The target is a PRELI/MSF1 domain-containing protein from the fungus Fusarium. Its binding site combines helices, strands and loops, with hydrophobic patches bordered by charged side chains.

Target sequence: MKVFSNKVTYNYSWDEVSTANWTKYGPWNNKSEHVIAVDTLSREVDPATGILRTERLITCKQTVPDWIKTIIGGTGDESFMYEASYVDPINKTVTMVSQNLTWSNLVNVQEEVVYKPLGDHQTQFIQNANITALCGGWQRIKNSIEDTMVSRFRENAVKGREGFERVLMMSRKAFAEEKARQIL

Starting 68-residue minibinder: NKKKLEKLAKSFLQEMDELDKQYDEVAKKYKEADEDDKEDIEDEEIAVMSAMYKLQLKFYDEFGKLMQ

Predicted starting complex, target first:
């Protein structure tokens, strides 16, 4: 098992971050070209807590190197990820949990992301991921698969964070322009 | 307050689904548009996204008031 951990501060309020989560894979996110499709499987609000739960199926271009495909015996050009997000308006958190569906009996990738306020104008992003090769065979090969997948995950995580910040920036700009026109 | 909370949650989900439909329609327009028309369609996208943002903020406020 290999772990990836990251913590970043966005200079955006929790309200801005939690609302931008709805459209994070939209056209303003120019860092998601490897994402082929995003399908909302369910959306629910718990009336007792106000927590908005959204399940998504995310279809991506397969980014696993050919040498790993050869070892695992995989042939697809696409990979599928499950994502569940929880927006808690009372406790001011956004929690996102995701895992791979493709090759899940051979490799397991689990991620948790938490957004929580850091004062009125900042939001803390906390990311943890675990990557475990489950395939049978030699430990050196399992370690090499895990190391490669951690490297790919890190690269995609950077792109994901950059893309989400662009969505936040465009949203803030759009609201500022709308407000200025109403005043004038 | 249980009935009010259930009504608020249902209304919020219904409005979210309506805005998702509007967003999908605008995204399709953008994909199919001539370059000359894309700026106007981007303004329409901003309007739909602004409505989405405002809907969630309204829900936070209304839900918070009922939980007091």
């Amino acid at each position: 098992m290999k772990v990836f951990s990251n913590k970043v501060t966005y200079n955006y309020s929790w309200d801005e971050v939690s609302t931008a989560n709805w459209t994070k894979y939209g056209p303003w996110n120019n860092k998601s070209e490897h994402v082929i499709a995003v399908d909302t499987l369910s959306r629910e609000v718990d009336p007792a807590t106000g927590i908005l739960r959204t399940e998504r199926l995310i279809t991506c271009k397969q980014t696993v190197p050919d040498w790993i495909k050869t070892i695992i015996g995989g042939t697809g050009d696409e990979s599928f990820m499950y994502e569940a997000s929880y927006v808690d308006p009372i406790n001011k958190t956004v929690t996102m949990v995701s895992q791979n569906l493709t090759w899940s009996n051979l490799v397991n990738v689990q991620e948790e992301v938490v957004y929580k306020p850091l004062g009125d104008h900042q939001t803390q992003f906390i990311q943890n991921a675990n990557i475990t090769a489950l395939c049978g065979g030699w430990q050196r090969i399992k370690n090499s698969i895990e190391d490669t997948m951690v490297s790919r995950f890190r690269e995609n995580a950077v792109k994901g964070r950059e893309g989400f910040e662009r969505v936040l920036m465009m949203s803030r700009k759009a609201f500022a322009e709308e407000k200025a026109r109403q005043i004038l | 307050n249980k009935k009010k909370l259930e009504k608020l949650a249902k209304s919020f989900l219904q409005e979210m689904d309506e805005l998702d439909k509007q967003y999908d329609e605008v995204a399709k327009k953008y994909k199919e548009a001539d370059e000359d028309d894309k700026e106007d369609i981007e303004d329409e996208e901003i309007a739909v996204m602004s409505a989405m943002y405002k809907l969630q903020l309204k829900f936070y406020d209304e839900f918070g008031k009922l939980m007091q």

The binder's first helix lay against target Arg43 to Pro47 and Trp22, while its second ran from target Trp28 and Phe175 past Thr19 to Pro89. All structures and binding outcomes here were estimated by computation, and none was measured. Each design added binder substitutions to the incumbent, the best design so far, and was compared with it.

## Design 1

Met52Tyr + Leu55Met changed a methionine resting on target Trp22 and Thr23 and a leucine that grazed Trp22. Predicted affinity fell sharply. Tyr52 kept both partners, but Met55 made no stable contact, and binder Leu19 and Asp20 lost interactions with target Trp22. The rigid tyrosine ring may have disturbed its neighbors' fit.

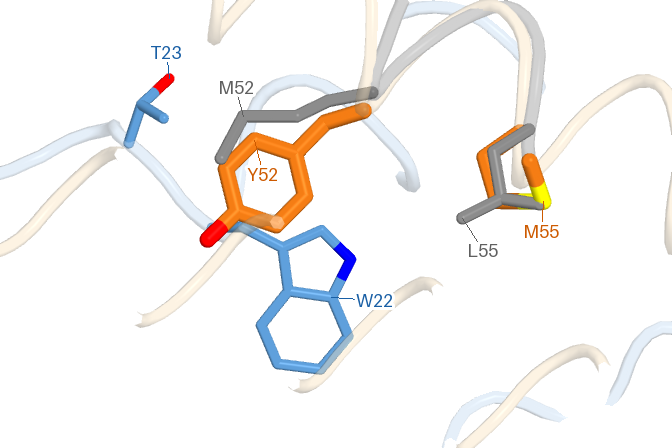
Met52Tyr + Leu55Met near target Trp22 and Thr23, with old side chains gray, new ones orange and target residues blue. Throughout, dashed lines are the polar contacts of just the one model drawn; the discussion ignores those that don't recur across predictions.

## Design 2

Phe12Ala + Leu13Trp altered two first-helix residues that together covered target Arg43 to Val45 and Leu52. The design was far inferior by the score. It could not be placed reliably on the target, so no contacts explain the result.

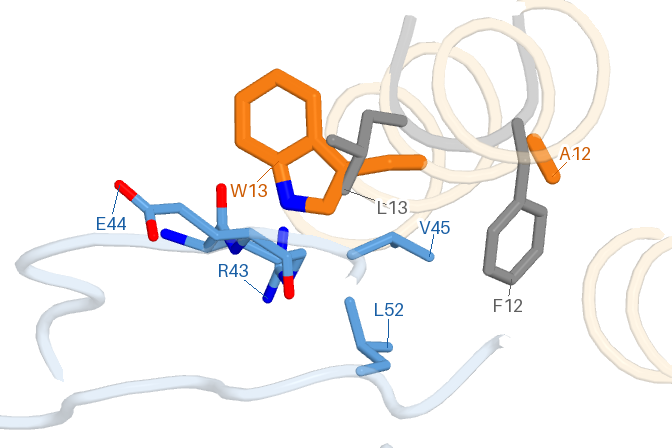
Phe12Ala + Leu13Trp with target Arg43, Glu44, Val45 and Leu52.

## Design 3

Ile46Asp + Tyr53Arg put charges on the second helix, where isoleucine had touched target Trp28 and Ala174, and tyrosine Thr19 and Phe175. Predicted affinity rose, and this became the incumbent. Both residues kept those partners, and Arg53 added target Glu16. A long, positive side chain plausibly suited that acidic neighbor, whereas Asp46 sat near the like charge of target Glu177. Their separate effects remained unknown.

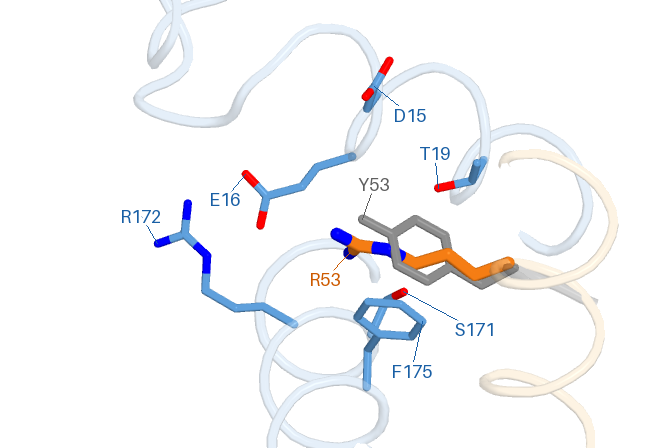
Tyr53Arg among target Asp15, Glu16, Thr19 and Phe175.

## Design 4

Leu13Phe + Tyr23Ile replaced the leucine on target Arg43 to Val45 and a tyrosine against target Thr23, Gly26 and Pro27. The pair was predicted to be severely damaging. Phe13 reached target Leu52, while binder Met16 lost that contact, suggesting crowding. Ile23 traded the tyrosine's partners for target Trp28.

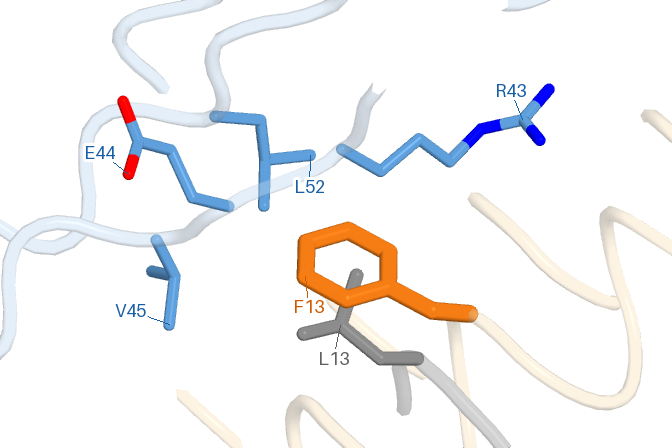
Leu13Phe beside target Arg43 to Val45 and Leu52.

## Design 5

Leu5Val + Tyr60Phe trimmed a leucine touching target Pro47 and a tyrosine that lay against target Trp14, Val87 and Pro89 and hydrogen-bonded to Ser18. The substitutions were predicted to be tolerated, and the incumbent stayed. Both retained their packing, so the lost hydroxyl bond appeared dispensable.

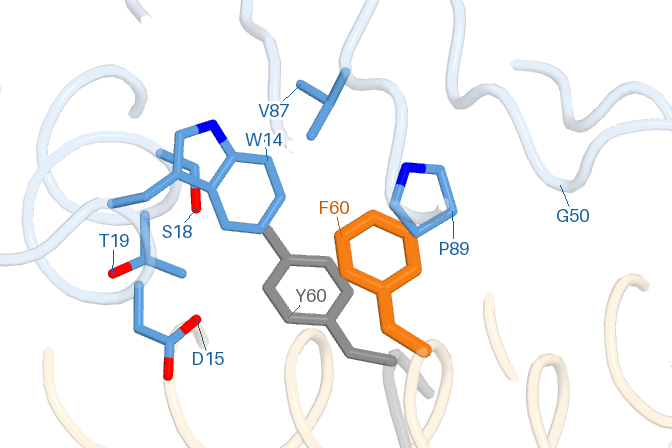
Tyr60Phe near target Trp14, Ser18, Val87 and Pro89.

## Design 6

Glu45Ile + Met49Gln changed two neighbors of target Trp28: the glutamate hydrogen-bonded to it and touched Pro27, and the methionine also met Thr23. Predicted affinity fell. Ile45 kept only its packing against Trp28, while Gln49 left the ring and hydrogen-bonded to Thr23. That new bond probably did not repay the losses.

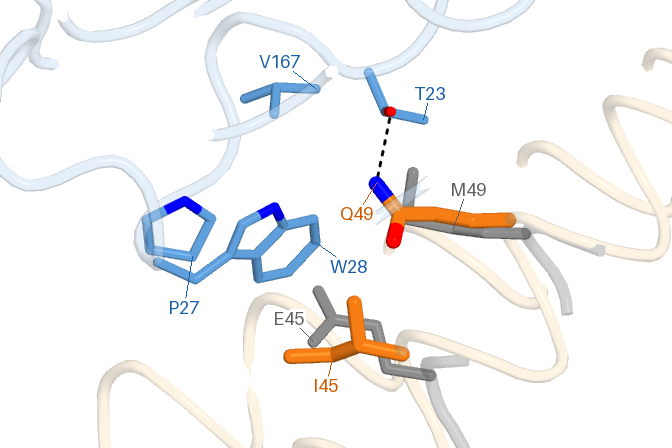
Glu45Ile + Met49Gln around target Thr23, Pro27 and Trp28.

## Design 7

Met16Trp + Arg53Lys + Tyr60Val altered the methionine against target Trp22, Arg43 and Leu52, the arginine by target Glu16, and the tyrosine by target Trp14. The result was far inferior by the score. Trp16 lost Leu52, Lys53 lost Glu16, and Val60 touched only target Pro89. Binder Leu19 and Asp20 also lost interactions with Trp22, perhaps displaced by the bulky new ring.

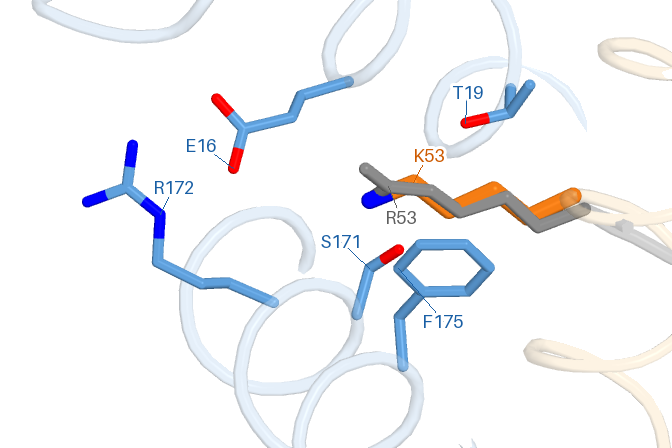
Arg53Lys beside target Glu16, Thr19 and Phe175.

## Design 8

Ala9Ile + Leu13His + Tyr30Ala changed first-helix residues touching target Val45 and Pro47, the Arg43 strand, and Pro27, respectively. The combination was predicted to be damaging. Ile9 kept its partners, His13 hydrogen-bonded to the Val45 backbone but left Arg43, and Ala30 had no lasting contact. The lost packing may have outweighed the added bond.

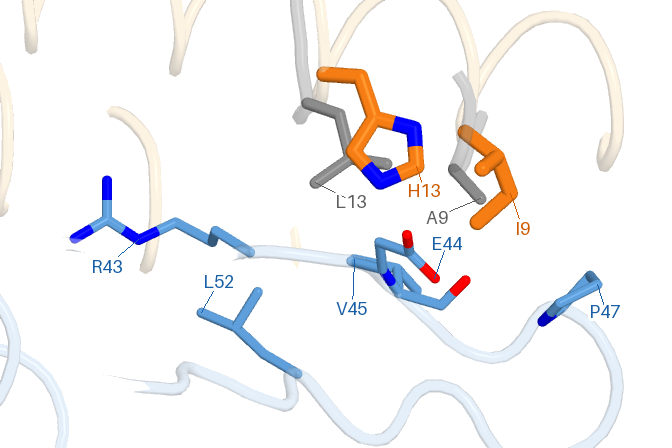
Ala9Ile + Leu13His along target Arg43 to Val45 and Pro47.

## Design 9

Ala9Gly + Leu19Val + Tyr60Thr shrank residues lying against target Val45, Trp22 and Trp14, respectively. Predicted affinity fell. Gly9 only brushed Val45, Val19 no longer held Trp22, and Thr60 retained just target Pro89. Besides offering less surface, all three replacements generally favor helices less, which may have contributed.

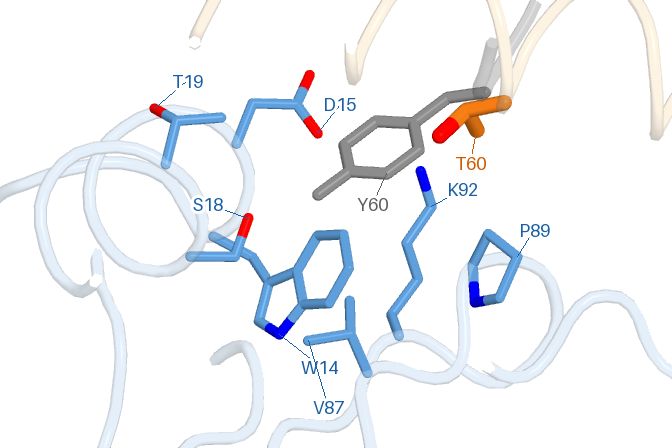
Tyr60Thr with target Trp14, Ser18, Val87 and Pro89.

## Design 10

Leu13Phe + Met52Trp + Gln56Met changed the leucine on the target's Arg43 strand, the methionine on its Trp22 and Thr23, and a glutamine on its Thr19. By the score, this design was inferior. Those contacts persisted, and Phe13 added target Leu52 while Met56 added Trp22. However, binder Glu6 and Ala9 lost target Pro47, and binder Phe12 lost target Val45, so the extra bulk may have shifted the first helix.

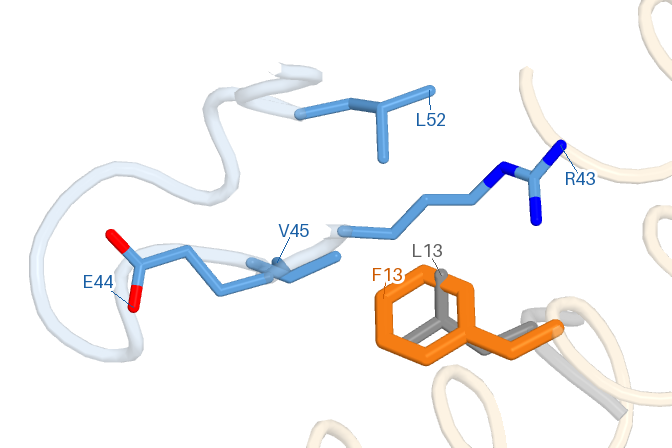
Leu13Phe against target Arg43, Glu44, Val45 and Leu52.

## Design 11

Lys54Asn + Gln56Ser shortened residues touching target Phe175 and Thr19, respectively. Together they were predicted to be damaging. Asn54 scarcely reached the target. Ser56 hydrogen-bonded to target Trp22, but binder Asp20 lost its own bond there. Short polar side chains probably filled this interface less well.

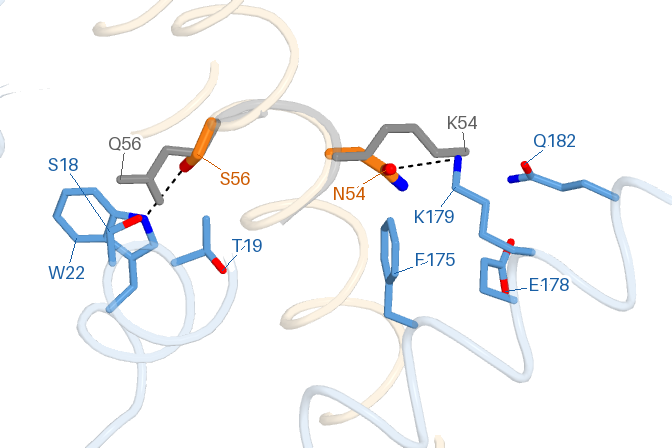
Lys54Asn + Gln56Ser near target Thr19, Trp22, Phe175 and Lys179.

## Design 12

Phe12Tyr + Gln56Leu + Tyr60Ala changed the ring on target Val45 and Leu52, the glutamine on target Thr19, and the tyrosine by target Trp14 and Ser18. Superior by the score, it became the incumbent. Tyr12 kept its partners, Leu56 settled against Trp14 and Ser18, and Ala60 still touched Trp14 and target Pro89. Leucine may have supplied hydrophobic packing in space the tyrosine vacated, though no substitution was tested alone.

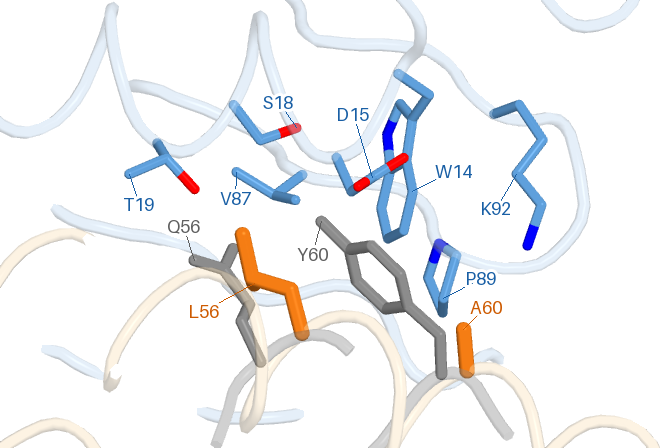
Gln56Leu + Tyr60Ala beside target Trp14, Ser18, Thr19 and Pro89.

## Design 13

Leu13Met + Lys54Tyr replaced the leucine spanning target Arg43 to Val45 and a lysine that touched target Phe175 and formed a salt bridge with Glu178. Predicted affinity fell. Met13 held only Arg43, while Tyr54 kept Phe175 and exchanged the salt bridge for a hydrogen bond to target Gln182. Either the reduced strand coverage or the lost charge pair could account for it.

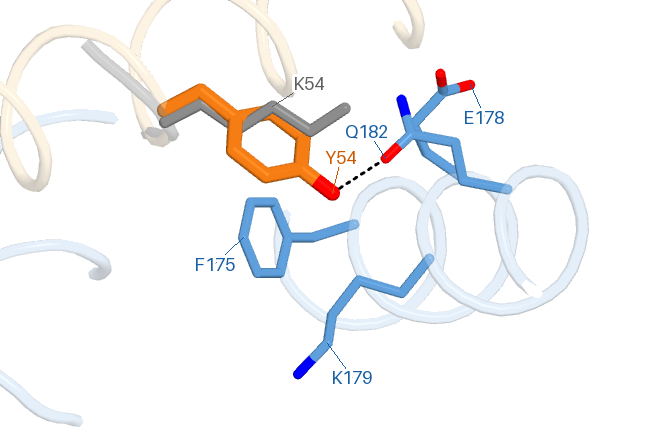
Lys54Tyr near target Phe175, Glu178 and Gln182.

## Design 14

Tyr23Phe + Ala27Ser altered a tyrosine that lay on target Trp22, Thr23 and Trp28 and hydrogen-bonded to the target backbone, plus an alanine on Pro27 and Trp28. Predicted affinity was essentially unchanged, and the incumbent remained. Phe23 lost the bonds and Trp22, and Ser27 kept only Pro27, suggesting that the lost interactions mattered little.

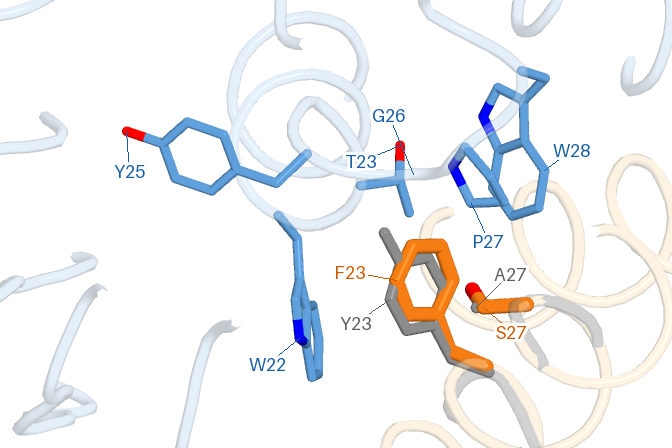
Tyr23Phe + Ala27Ser by target Trp22, Thr23, Pro27 and Trp28.

## Design 15

Tyr23Phe + Ile41Val removed the same backbone-bonding hydroxyl and shortened an isoleucine with no regular target partner. This pair was predicted to be tolerated but was not carried forward. Phe23 retained target Trp22, Thr23 and Trp28, and Val41 stayed off the interface. The ring therefore seemed more useful than its hydroxyl.

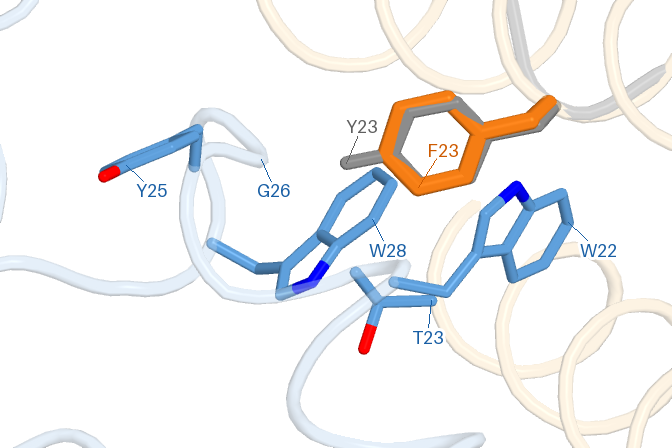
Tyr23Phe with target Trp22, Thr23, Gly26 and Trp28.

## Design 16

Arg53Tyr + Ala60Tyr restored two starting residues. The arginine by then formed salt bridges with target Asp15 and Glu16, and the alanine touched target Trp14 and Pro89. Predicted affinity fell steeply. Tyr53 turned from the acids toward target Thr23 and Trp28, while Tyr60 regained its original contacts. Losing the salt bridges was a likely cost, and Tyr60 may also have competed for space with binder Leu56.

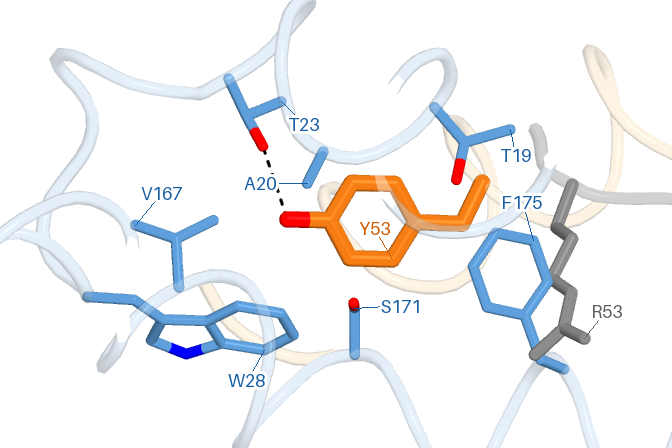
Arg53Tyr among target Thr19, Ala20, Thr23, Trp28 and Ser171.

## Design 17

Leu5Met + Met16Val changed a leucine that now only skimmed target Pro47 and a methionine left touching just target Leu52. The pair was predicted to be advantageous and was adopted. Met5 reached target Ala48, and Val16 met both Arg43 and Leu52. Binder Phe63 also gained Ala48, and binder Met67 gained target Ile90. The compact valine may have let the helices settle differently, although Met5 could equally deserve credit.

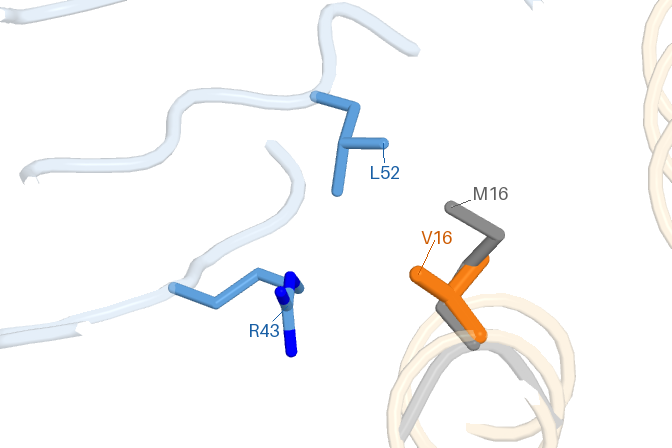
Met16Val beside target Arg43 and Leu52.

## What the target wants

Design 17 was the best overall, far superior to the start by the score and with a confidently predicted interface. It carried Leu5Met + Phe12Tyr + Met16Val + Ile46Asp + Tyr53Arg + Gln56Leu + Tyr60Ala.

Final sequence: NKKKMEKLAKSYLQEVDELDKQYDEVAKKYKEADEDDKEDIEDEEDAVMSAMRKLLLKFADEFGKLMQ

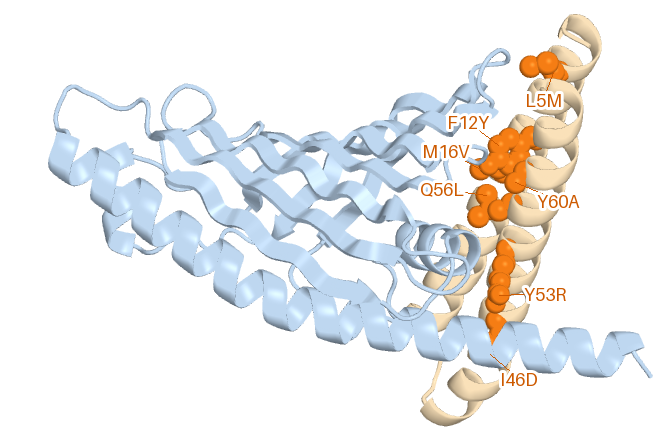
The final complex, with the target pale blue, the binder pale orange and side chains that differ from the start as orange spheres.

Because substitutions always came in groups, preferences at single positions are inferences. On the binder's first helix, the predictions favored an aromatic residue at 12, leucine at 13 and a compact hydrophobic residue at 16, covering the target strands around Val45 and Leu52. Binder Asp17 and Asp20 paired with target Arg43, while binder Leu19 and a ring at 23, with or without its hydroxyl, covered target Trp22 and Trp28.

On the second helix, they favored arginine at 53 for target Asp15 and Glu16, lysine at 54 for target Glu178, and flexible methionines at 49 and 52. Leucine at 56 combined with alanine at 60 suited the patch around target Trp14. The predictions argued against large rings at 13, 16 or 52, shortening binder Leu19, and giving up the positive charges at 53 and 54, even for a new hydrogen bond.